A tryptophan, set in a strand beside a leucine, a glutamate and an isoleucine, is the most distinctive residue of this site on a DUF3293 domain-containing protein from Rhodovarius sp. The site also takes in further strand residues, a short stretch of helix and a proline-rich loop. The binder is a nanobody of 114 residues, numbered sequentially like the target and not by an antibody scheme. All structures and effects on binding are computed, and none is measured.

Target sequence: MRPALERVFRASAYHVDGRLLRVGRRPLWPGPPAVLLTAHNPHSRRHPPGWNARMLRALDAALRRNPWREAESGQGAWLEIQRLVEMDARAGLVLARRFRQNAVLVLKRHQPPILVILVRAP

Starting nanobody: DVQLQESGGGLVQAGGSLRLSCAASGSIVSDYIVGWWRQAPGKEREFVARIYYPSSTRLADSVKGRFTISIDSAENTLALQMNRLKPEDTAVYYCFAVDNRRYWGQGTQVTVSS

Each variant is built on the best design so far, called the baseline, and compared with it.

Once Y52V is made, the predicted interaction with the target is severely undermined. In the baseline, Tyr52 of CDR2 lies against the target's Leu56 and Ile81, bridging helix and strand. The variant yields no reliable pose, but valine is probably too short to cover both hydrophobic side chains.

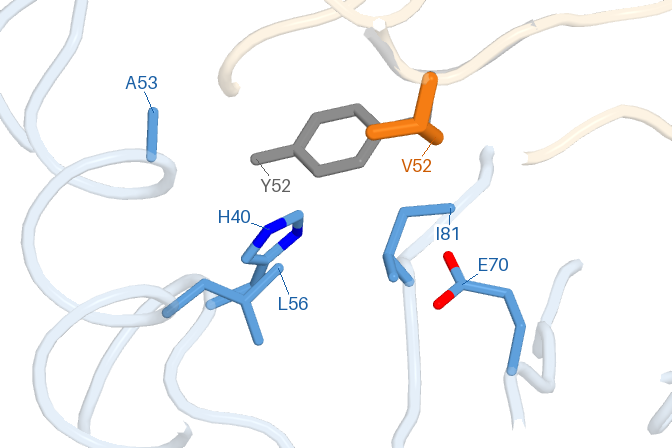
Y52V overlaid on the baseline pose near Leu56 and Ile81, with the old side chain gray, the new one orange and target residues blue. Here and below, any dashes link polar atoms that lie close in one sampled model; a bond that most other predictions lack is treated as absent in the text.

For the I33R variant, the interface is predicted to bind far worse. Ile33 of CDR1 rests on the target's Leu79, Glu80 and Ile81, and with arginine the complex cannot be modelled with confidence. Despite the nearby glutamate, a long, charged side chain appears ill suited to a patch flanked by aliphatic residues.

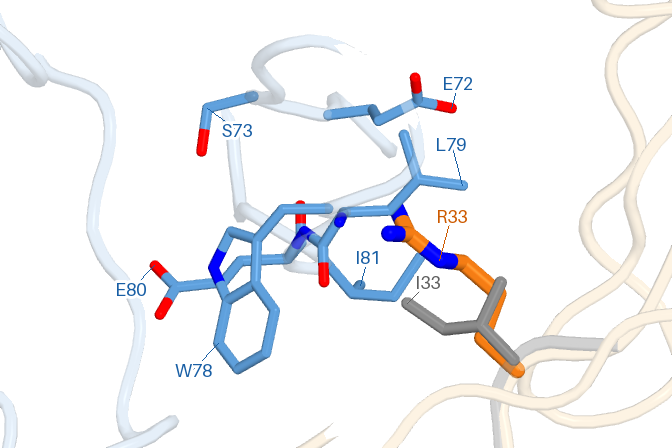
I33R overlaid on the baseline pose, beside the target's Leu79, Glu80 and Ile81.

The S56I variant's predicted affinity sinks far below the baseline. Ser56 of CDR2 forms a hydrogen bond with the target's Glu70. Isoleucine cannot make that bond and would bring nonpolar bulk up to a carboxylate, which may be why no dependable pose emerges.

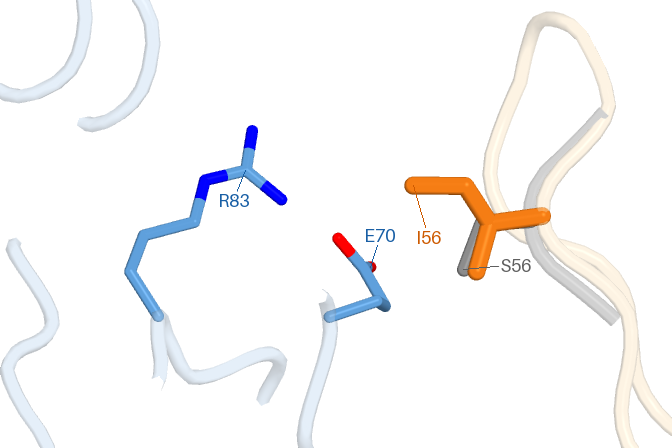
S56I overlaid on the baseline pose, with the target's Glu70 and Arg83.

When I33L is put into the binder, predicted affinity falls steeply. The packing of Ile33 on the target's Leu79, Glu80 and Ile81 gives way to an uncertain placement of the nanobody. Leucine is just as large and about as hydrophobic, so the position seems to depend on shape, perhaps on isoleucine's branching close to the backbone.

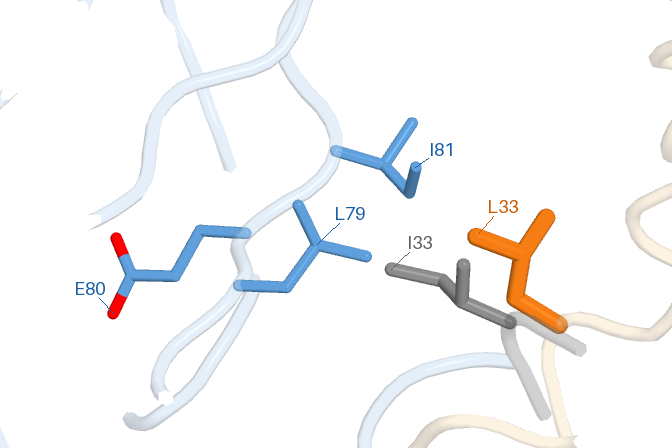
I33L beside the target's Leu79, Glu80 and Ile81.

The joint effect of D31S and F96L is to reduce predicted binding greatly. Asp31 of CDR1 touches the target's Gly50 and Ala53, while Phe96 of CDR3 lies on its Leu79. Both replacements are smaller and might leave gaps, but the variant has no trustworthy pose, and the loss cannot be assigned to either one.

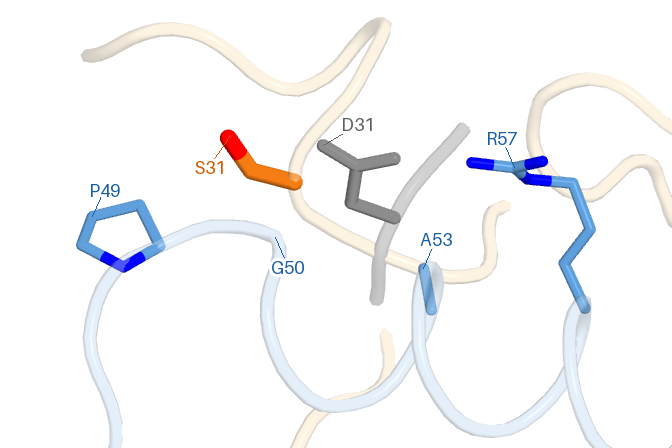
D31S near the target's Pro49, Gly50, Ala53 and Arg57.

With S56D, the modelled interaction is much weakened, and the nanobody finds no convincing position. Aspartate replaces the hydroxyl that donates a hydrogen bond to the target's Glu70 with a larger, negatively charged group. Repulsion between the carboxylates is a likely contributor.

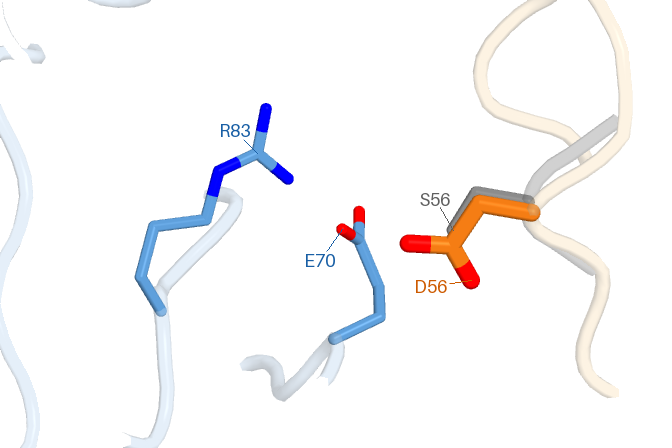
S56D overlaid on the baseline pose, with the target's Glu70 and Arg83.

For the S56N variant, the computed interface binds far worse. Asparagine is neutral and could in principle donate to the target's Glu70 as serine does, yet the pose is again unreliable. Taken together, the substitutions at this position suggest that polarity is not enough, and that the small size and geometry of serine matter.

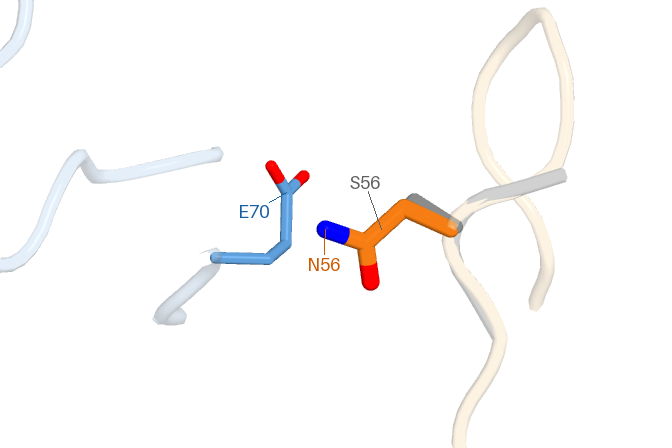
S56N overlaid on the baseline pose, facing the target's Glu70.

The Y32F variant's affinity is predicted to rise above the baseline. Tyr32 of CDR1 only grazes the target's Pro49, whereas phenylalanine settles against it. Aromatic rings pair well with proline, and removing the hydroxyl plausibly lets this one sit closer. Y32F is carried forward.

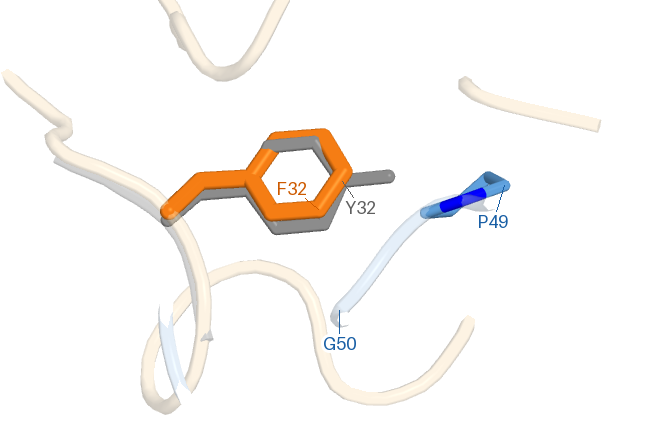
Y32F next to the target's Pro49 and Gly50.

When R102K is introduced, predicted affinity holds. In CDR3, lysine lies against the target's Ala77 and Trp78 just as arginine does, which suggests that the guanidinium group is dispensable there. The binder's neighbouring Arg101 gains a contact with the target's Arg46, without evident benefit. The baseline is unchanged.

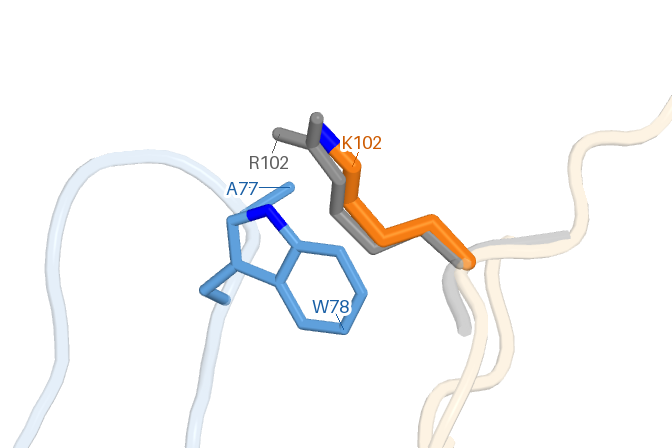
R102K against the target's Ala77 and Trp78.

What D99E and N100T together do to predicted binding is reduce it. In CDR3, Asn100 forms a hydrogen bond with the backbone of the target's His47, while threonine instead leans on the target's Arg45 and Arg46. Position 99 makes only glancing contacts with either acid. Elsewhere, the binder's Asp31 leaves Ala53 and gains hydrogen bonds to the backbone of Gly50 and Asn52. Losing the His47 bond may outweigh these gains, although neither substitution is tested alone, and both are dropped.

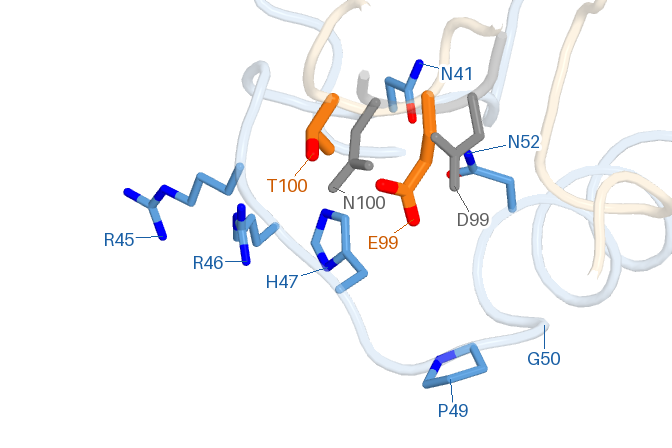
D99E and N100T among the target's Asn41, Arg45, Arg46, His47, Pro49, Gly50 and Asn52.

Once F96W is made, the predicted interaction is strengthened. Phe96 contacts the target's Leu79; tryptophan keeps that contact, extends onto Ala77 and forms a hydrogen bond with the Ala77 backbone. The indole offers both a broader ring and an NH donor, which appears to suit a place where a hydrophobic side chain adjoins an available carbonyl. F96W joins Y32F in the baseline.

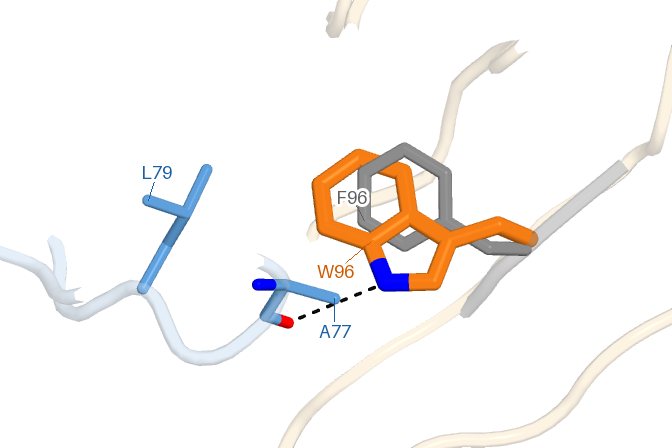
F96W with the target's Ala77 and Leu79.

For the variant combining S56N and W96F, the interface is expected to bind far worse. Asn56 still touches the target's Glu70 but lacks serine's hydrogen bond, and Phe96 retains Leu79 while giving up both the packing and the backbone bond at Ala77. The single substitutions already favor serine and tryptophan, so both changes probably contribute.

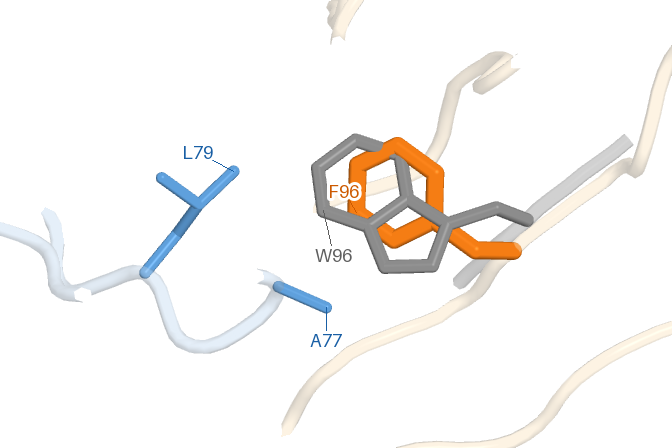
W96F with the target's Ala77 and Leu79.

The R102K variant, now built on the baseline containing Trp96, probably stays level with it in predicted affinity. Lysine again reproduces arginine's contacts with the target's Ala77 and Trp78. The aliphatic stem that the two share may be what this surface uses. Arg102 remains in the baseline.

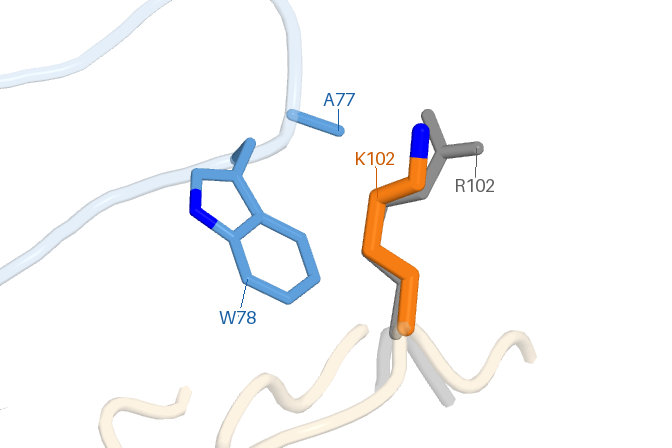
R102K beside the target's Ala77 and Trp78.

When R58W is put into the binder, computed affinity drops sharply. Arg58, in CDR2, lies against the target's His15 and Glu72 and forms a salt bridge with the latter. Tryptophan gives no credible pose, presumably because a rigid, neutral ring cannot replace a flexible cation next to the acid.

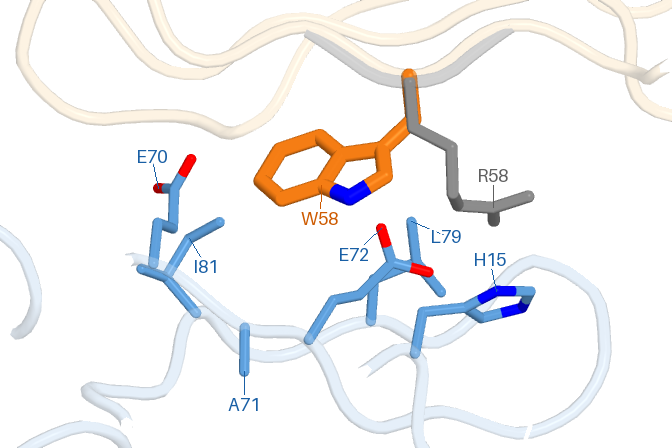
R58W overlaid on the baseline pose, near the target's His15, Glu70 and Glu72.

The combined effect of D31H and R102V is to improve predicted binding. His31 keeps aspartate's contact with the target's Gly50 but not with Ala53, and Val102 covers Ala77 and Trp78 as arginine did, consistent with a nonpolar contact that needs no charge. Elsewhere in CDR3, Asp99 gains a hydrogen bond to the backbone of the target's Gly50, and Asn100 comes to rest on Pro49. The benefit may therefore be indirect, and it cannot be credited to either substitution alone. Both enter the baseline.

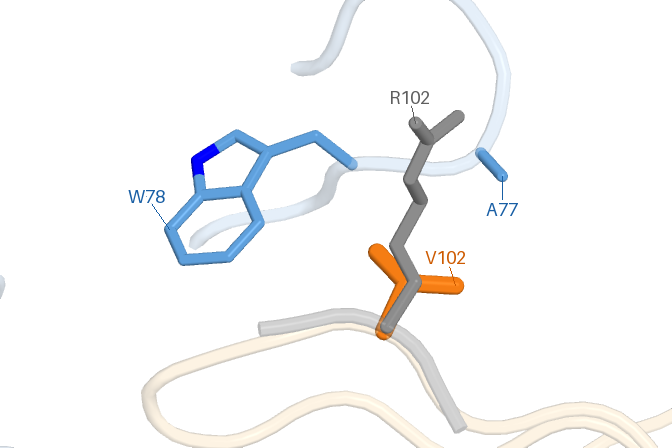
R102V against the target's Ala77 and Trp78.

With R50M, the modelled interaction is heavily undermined. In the current baseline, Arg50 of CDR2 forms salt bridges with the target's Glu70 and Glu72. Methionine is long and flexible but uncharged, and the variant cannot be placed with confidence. As at position 58, the acidic strand seems to call for a positive partner.

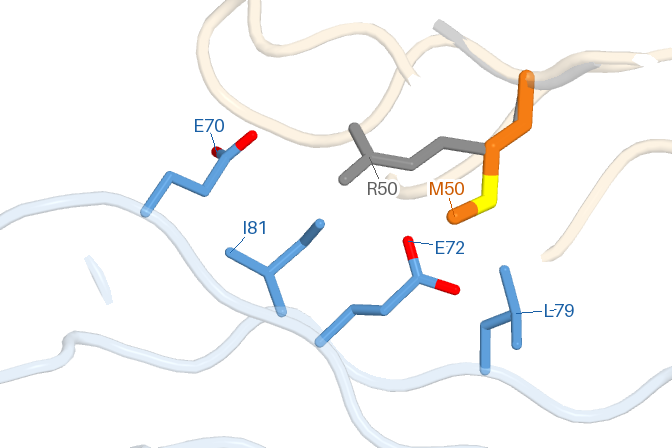
R50M overlaid on the baseline pose, with the target's Glu70, Glu72, Leu79 and Ile81.

For the Y52S variant, the interface is predicted to bind worse. Serine retains tyrosine's contact with the target's Ile81 and adds a hydrogen bond to Glu70, but no longer reaches Leu56. The backbone of the binder's Asp99 gains a bond to the target's Asn52, while Arg58 loses one to His15. As with valine, a short side chain apparently fails to replace the ring, though the penalty is milder here, on a different baseline. Tyr52 is kept.

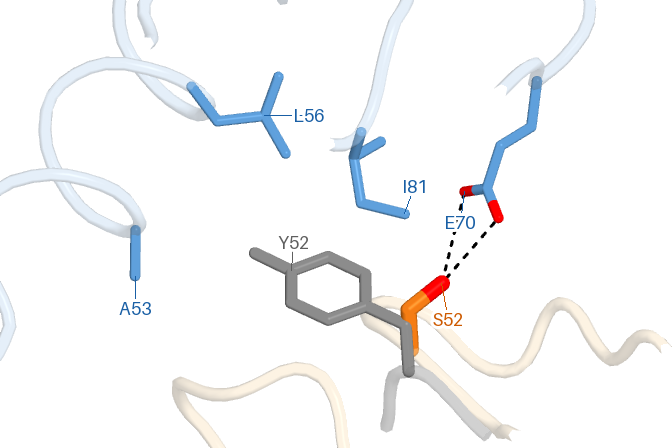
Y52S among the target's Ala53, Leu56, Glu70 and Ile81.

The best design overall carries D31H, Y32F, F96W and R102V. It is predicted to bind far better than the starting nanobody, and its modelled interface is moderately confident.

Final nanobody: DVQLQESGGGLVQAGGSLRLSCAASGSIVSHFIVGWWRQAPGKEREFVARIYYPSSTRLADSVKGRFTISIDSAENTLALQMNRLKPEDTAVYYCWAVDNRVYWGQGTQVTVSS

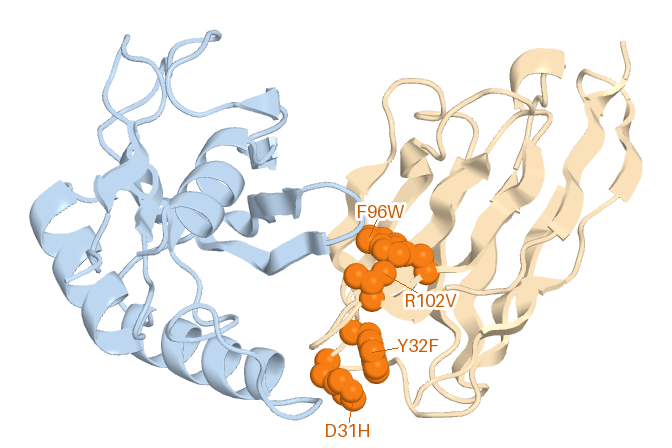
The whole final complex, with the target pale blue, the binder pale orange and the side chains that differ from the start as orange spheres.

The predictions favor a binder that meets the target's acidic strand with charge and a compact hydrogen-bond donor: Arg50 against Glu70 and Glu72, Arg58 against Glu72 and His15, and Ser56 against Glu70. The adjoining hydrophobic surface favors closely fitted shapes, with Ile33 on Leu79 and Ile81, the ring of Tyr52 spanning Leu56 and Ile81, and Trp96 combining packing on Leu79 with a backbone bond at Ala77. Position 102, over Ala77 and Trp78, is more tolerant, accepting arginine, lysine or, alongside His31, valine.

At the target's proline-rich loop, the models favor keeping Asp99 and Asn100, which bond to the backbone of Gly50 and His47. They also prefer phenylalanine to tyrosine at position 32, although its packing on Pro49 is not a prominent contact in the final complex. The changes to avoid, on these predictions, are neutral replacements for Arg50 or Arg58, larger or acidic residues at position 56, short side chains at position 52, and departures from Ile33, even one as conservative as leucine.